# Fitting a minibinder to a DUF4920 protein

The starting design is a helical minibinder of 77 residues that rests against its target, a bacterial DUF4920 domain-containing protein. Binder helix 5 lies against a target helix and neighbouring strands, while helix 2 meets a strand and a loop. Every structure and outcome here comes from prediction, and none is measured.

Target sequence: MKYFYGLLAAALMSICVQAKVQEFGDRVDDSNLVEISTILAQPEDYLNEPVTIGGTIIGVCEKKGCWMELASDSKFEKLRIKVRDGDMVFPVSTKGRQAIAKGQLNPIHLDLSQTKHYLAMQAERKHEDFEPNSVTEALTLYQLVPSGVKILD

Starting binder: DESIDEVVRRLYELAARNPGRSPNYYAAIVLLELMERDPEVFRRVIRAARRGDEKELAAYLSDEEIVLIMGLFKELQ

The two are predicted to dock like this:
Amino acid sequence: MKYFYGLLAAALMSICVQAKVQEFGDRVDDSNLVEISTILAQPEDYLNEPVTIGGTIIGVCEKKGCWMELASDSKFEKLRIKVRDGDMVFPVSTKGRQAIAKGQLNPIHLDLSQTKHYLAMQAERKHEDFEPNSVTEALTLYQLVPSGVKILD
Amino acid sequence: DESIDEVVRRLYELAARNPGRSPNYYAAIVLLELMERDPEVFRRVIRAARRGDEKELAAYLSDEEIVLIMGLFKELQ
């Protein structure tokens, strides 16, 4: 009896590697997905109503689980999904899986000084030179504030 | 040197007074959410922001959040 339980424990540990659909917040379906690249090309068109997006999870907040980033259908683009009130916690183990998220697109308007600061930080992470005086326009950054998230197998 | 309680009061005022999409509103929301989840990290973040220690901030915050929070603390000076 005791030695039989030891073998069952090993088998149960193997089962723990299977991924399952995970749902957070409100129900989300994929009937009306909008491509991330479409949103980022004309984000003003998406500010007044919730949108539903899909993509591969390429980043998750390691310490708080309070955001994830989805890869765009367009190369090198991404969109952050940021929970504001802490009602969703995304496991780091979900990186590489597909997600569908519904929520409100939220603009973050930087001033010119903040834009230069942000771009300098991005250049430093890429080990690239950055000239602040080349920046003449303020950026607007975009995040999705989710009402629901569904992480697929 | 502003007390943590005074900083918290200022953050609540910013969150209430500035309902639009201003950078200071977003910075206040990020900090208030952090305070609710982890008050000790909140205190570390406040102290690091006052010193301009972006490397320490990067342990807890995204680059976007750092920019917003540093801008807020520049105005609180």

On helix 5, V67 and L68 supply nonpolar contacts, while D63, E64 and E65 form salt bridges with target R125, R80 and K82, respectively. Each trial mutates the reference, the best binder so far, which at first is the starting design.

## Helix 5 and its surroundings

What do E33Y and S62Y do, given that E33 in helix 2 leans on target R84 and S62, in the loop before helix 5, hydrogen-bonds to target R80? Predicted affinity is about the same, and the reference stays. Y33 still meets R84, while Y62 lies against target C66, W67 and K82. Aromatic packing may roughly repay the lost hydrogen bond.

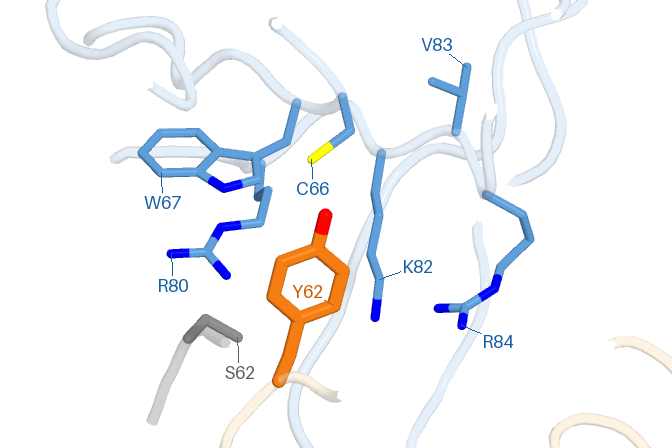
S62Y near target C66, W67, R80 and K82, with the old side chain gray, the new one orange and target residues blue. These views use one predicted model apiece and draw its polar contacts as dashes; the description keeps to bonds found in a majority of the models.

In helix 4, E54 hydrogen-bonds to target H117 and Y60 rests on target K63, so what follows from E54R with Y60E? Predicted affinity is lower, and no reliable bound arrangement emerges. Losing either the hydrogen-bonding carboxylate or the aromatic ring could be responsible.

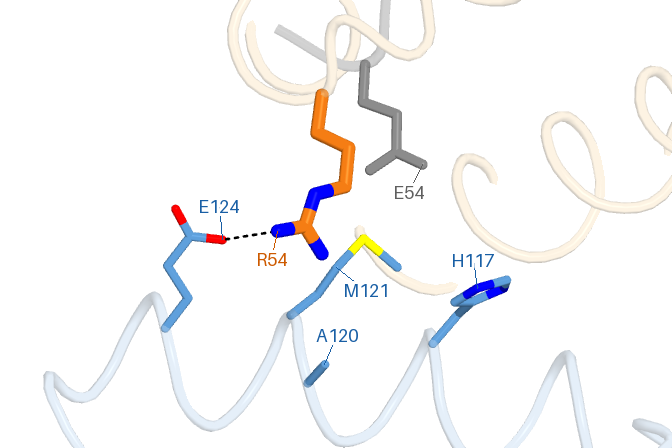
E54R beside target H117, M121 and E124.

How does L68F fare, enlarging the helix 5 leucine that touches target I108? It lowers predicted affinity and leaves the binder's placement uncertain. The rigid ring may be hard to accommodate in this version of the binder.

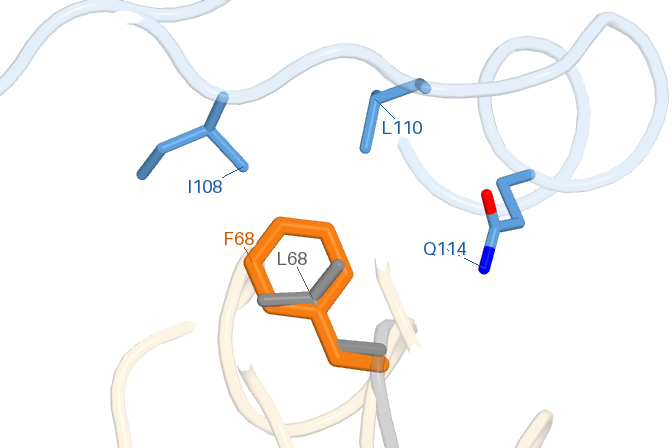
L68F near target I108, L110 and Q114.

What about L34D, A59E, E64Y and V67Q together? L34 has no steady partner and A59 grazes target K63, but E64 pairs with target R80 and touches Y118 and L141, while V67 nestles among target Q114, H117 and Y118. Predicted affinity is lower, with no dependable pose. Removing a salt bridge and making a nonpolar contact polar are plausible costs, though the four effects cannot be separated.

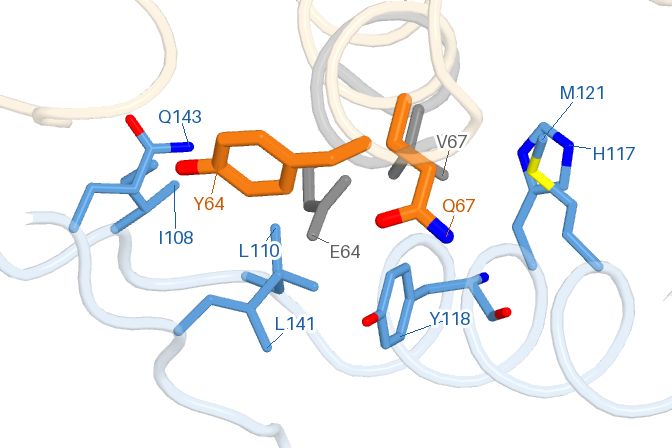
E64Y and V67Q, overlaid on the reference pose, near target H117, Y118 and L141.

## Helix 2 and the facing strand and loops

Binder Y26 covers target N106 and I108 and hydrogen-bonds to N106 and the P107 backbone, so what happens with Y26Q? Predicted affinity is higher, and this becomes the reference. Q26 only brushes target P107, I108 and H109, but elsewhere binder E33 gains a salt bridge to target R84, and binder A59 settles against target K63. A slimmer, flexible side chain may let the rest of the binder sit better.

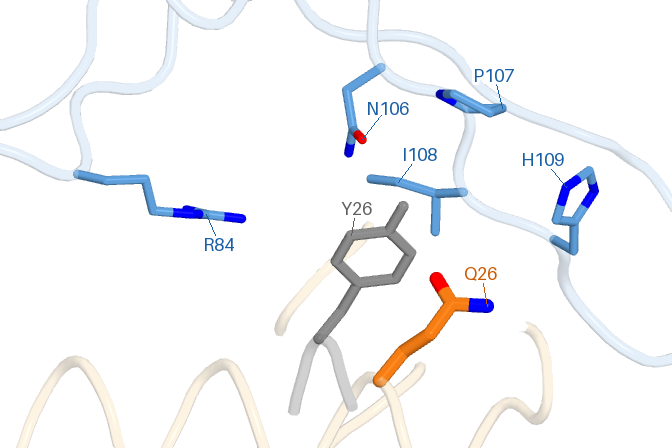
Y26Q beside target N106, P107, I108 and H109.

What comes of G20R, at a loop position with no steady partner, together with R37S, which replaces a helix 2 arginine that lies against target R84 and hydrogen-bonds to its backbone? The pair gives higher predicted affinity, and both mutations are carried forward. R20 finds no lasting contact and S37 hardly reaches R84, while binder P23 and V67 now meet target L110. Separating two positively charged arginines may help, but neither mutation is tested alone.

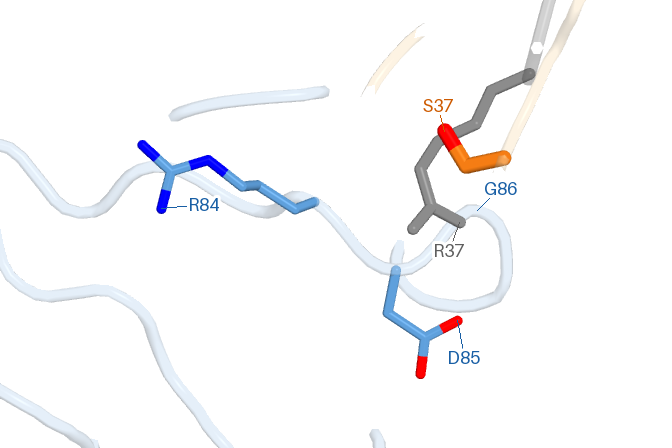
R37S near target R84, D85 and G86.

In this reference, binder Q26 touches target I108 and H109 and hydrogen-bonds to the H109 backbone. How does Q26R compare? Predicted affinity is far lower. R26 merely skims target N106 and P107, and binder P23 and V67 both lose target L110. The longer, charged side chain probably disturbs how the helices sit.

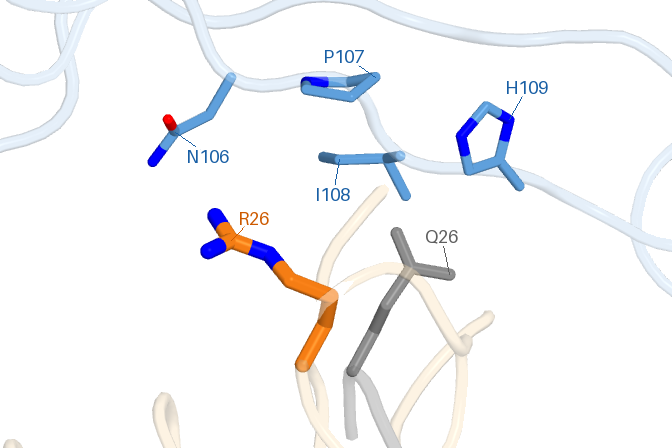
Q26R beside target N106, P107, I108 and H109.

## Across helices 2 and 5

What happens when I4D, A16R, S37H and L68F arrive together? I4 and A16, in helix 1, have no steady target contacts, S37 grazes target R84, and L68 touches target I108 and L110. Predicted affinity is higher, and all four enter the reference.

The binder shifts. Its H37 lies against target K63 and K64 and hydrogen-bonds to the K63 backbone, while F68 reaches target L141 as well as I108 and L110. Binder R21 gains a backbone-to-backbone hydrogen bond with target H109, although the salt bridges from binder E33 and D38 to target R84 and K64 are lost. Since L68F alone lowers predicted affinity in the starting design, the ring's value seems to depend on the surrounding sequence and pose.

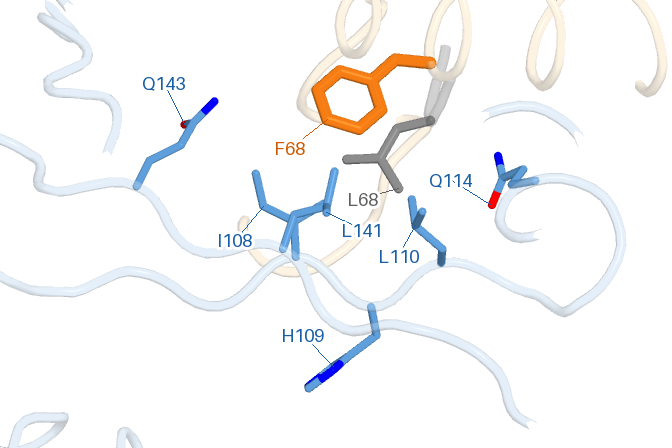
L68F among target I108, L110 and L141.

Binder D63 touches target M121, hydrogen-bonds to Q122 and forms a salt bridge with R125, so what does D63I do? Predicted affinity is lower. Isoleucine contacts all three and target Y118 too, but cannot make the polar bonds. Nonpolar contact apparently does not replace them on this stretch of the target helix.

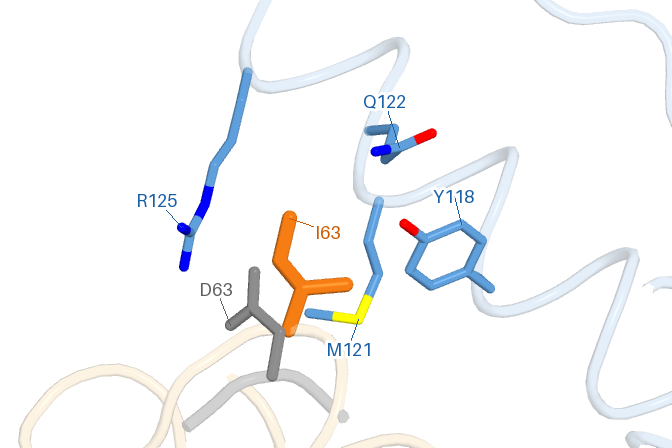
D63I facing target Y118, M121, Q122 and R125.

With binder Q26 now resting on target I108, what is the effect of Q26E, which keeps the shape and adds a negative charge? The result is far lower predicted affinity. E26 gains a salt bridge to target R84 and a hydrogen bond to N106, but binder R21 loses its backbone bond to target H109, and binder H37 its packing against target K63. The new attractions may draw the binder away from more useful contacts.

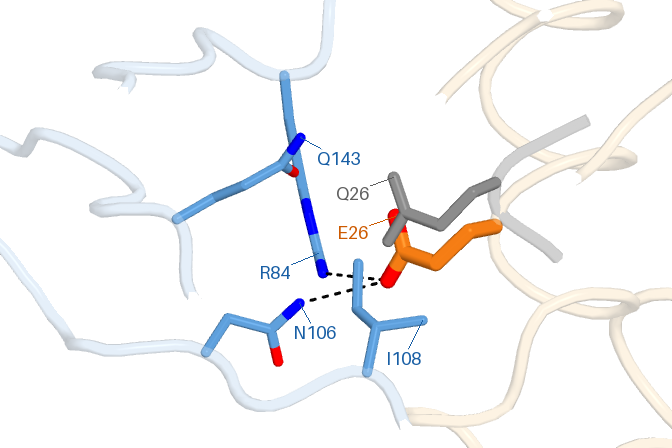
Q26E near target R84, N106 and I108.

Binder F68 spans target I108, L110 and L141, so how does F68I fare? Predicted affinity drops a long way. Isoleucine keeps only I108, the pose shifts, and binder R21 loses its backbone bond to target H109. In this reference, the broad ring seems to hold an arrangement that a smaller, branched side chain cannot.

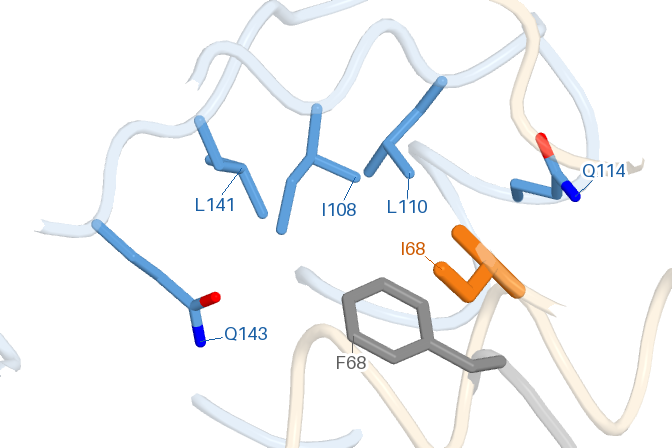
F68I among target I108, L110 and L141.

What follows from H37R, E40D, I69V and E75R? Of the four original residues, only H37 steadily contacts the target, at K63 and K64. Predicted affinity comes out lower. R37 still touches both lysines but lacks the hydrogen bond to the K63 backbone. That loss, and positive charge beside two lysines, are plausible causes, though the other mutations may contribute.

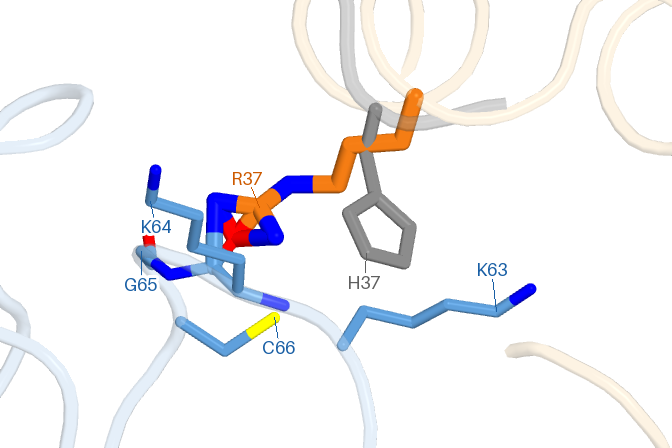
H37R beside target K63 and K64.

In the loop before helix 2, R21 lies against target P107 and H109 and bonds backbone to backbone with H109. What does R21P change? It gives lower predicted affinity, although proline keeps those contacts, so the local picture does not explain the result. Farther away, binder E64 loses its hydrogen bond to target Q143 and sits near the like-charged target E69, which may matter.

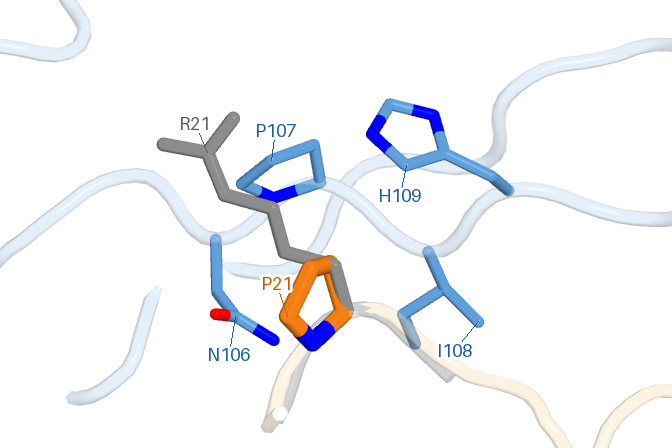
R21P beside target P107 and H109.

What about P23M with E65I, when P23 in helix 2 fits against target I108, H109, L110 and Q114, and E65 now forms a salt bridge with target K64? Predicted affinity is far lower. The binder moves, M23 retains only I108 and L110, and I65 has no steady partner. Losing proline's compact fit, the charge pair or both could account for this.

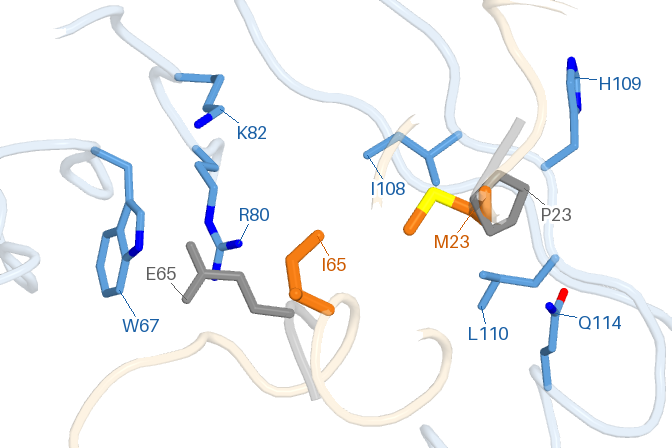
P23M and E65I with target K82, I108, H109 and L110.

## Facing the target helix and its neighbouring strand

How do two threonines, D63T and V67T, perform where D63 bonds to target Q122 and R125 and V67 sits among target Q114, H117 and Y118? Predicted affinity is much lower, and the binder cannot be placed with confidence. Threonine lacks aspartate's charge and puts a hydroxyl where valine has a methyl, so both footholds on the target helix may be weakened.

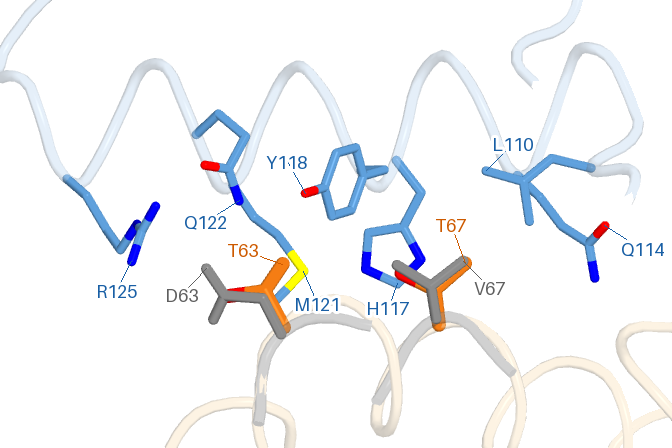
D63T and V67T, overlaid on the reference pose, along target H117, Y118, Q122 and R125.

What does Q26Y do, returning the original tyrosine to the place where glutamine touches target I108? It leaves predicted affinity far lower. Y26 keeps I108 and hydrogen-bonds to target N106, but binder R21 loses its backbone bond to target H109. Glutamate makes the same trade, which suggests that engaging N106 from here competes with a better fit along the strand.

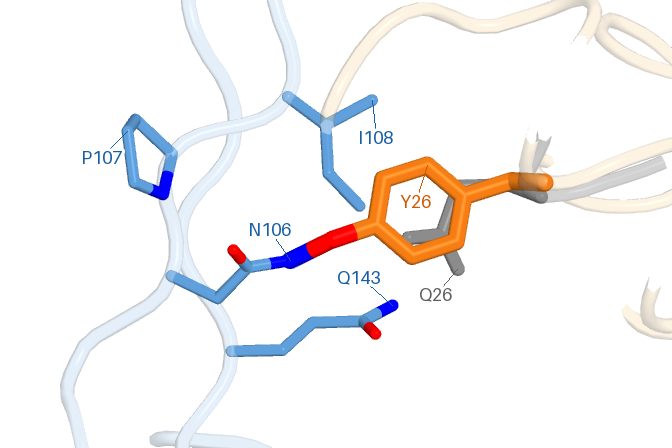
Q26Y beside target N106, P107 and I108.

What happens with V67R alone, at the valine tucked against target Q114, H117 and Y118? Predicted affinity falls sharply, and no convincing pose is found. A long, charged side chain is probably hard to fit where the two helices meet.

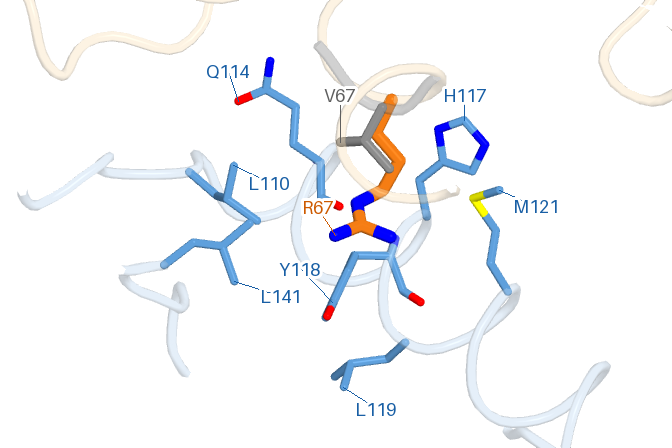
V67R, overlaid on the reference pose, near target Q114, H117 and Y118.

How does the combination of Q26H, L34Y, E65D and V67R compare with the reference? Q26 touches target I108, L34 grazes target K64, E65 pairs with that lysine, and V67 rests on the target helix. Predicted affinity is far lower, and the binder's position is unresolved. V67R may be enough to explain this, given its effect alone, so little can be said about the other three.

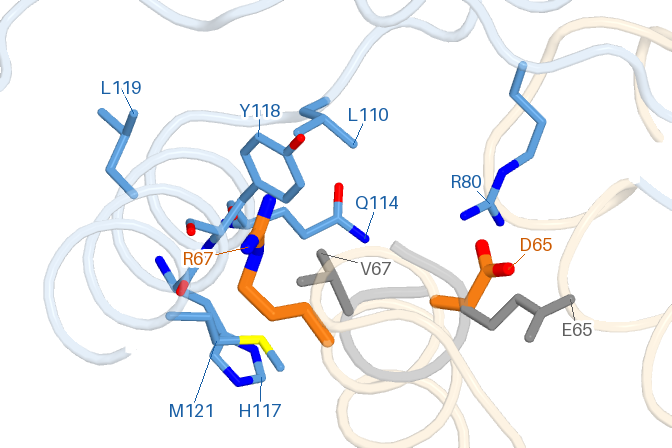
V67R and E65D, overlaid on the reference pose, with target R80, Q114, H117 and Y118.

## The interface as a whole

The best design carries I4D, A16R, G20R, Y26Q, R37H and L68F, and its predicted affinity is far higher than that of the starting design.

Final binder: DESDDEVVRRLYELARRNPRRSPNYQAAIVLLELMEHDPEVFRRVIRAARRGDEKELAAYLSDEEIVFIMGLFKELQ

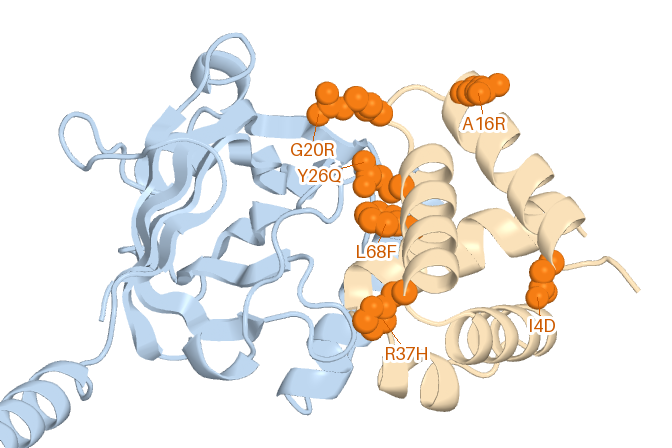
The final complex, with the target pale blue, the binder pale orange and side chains that differ from the start as orange spheres.

The predictions favor a nonpolar centre on binder helix 5: a compact valine at 67 against target Q114, H117 and Y118 and, in the final pose, phenylalanine at 68 across target I108, L110 and L141. Around it they favor acidic side chains, with binder D63, E64 and E65 pairing with target R125, R80 and K64, though only D63 is tested alone.

Along the target strand, they favor neutral glutamine at binder position 26, with binder P23 fitting closely and binder R21 bonding to the backbone of target H109. Histidine at binder position 37 appears to suit the target's K63 and K64 loop, and binder E54 supplies a hydrogen bond to target H117. The evidence for positions 23, 37 and 54 comes only from combined mutations.

The predictions disfavor tyrosine or a charge at 26, proline at 21, isoleucine at 63 or 68, and arginine, and probably other polar residues, at 67. They also warn against gaining a local hydrogen bond or salt bridge at the expense of how the whole binder sits.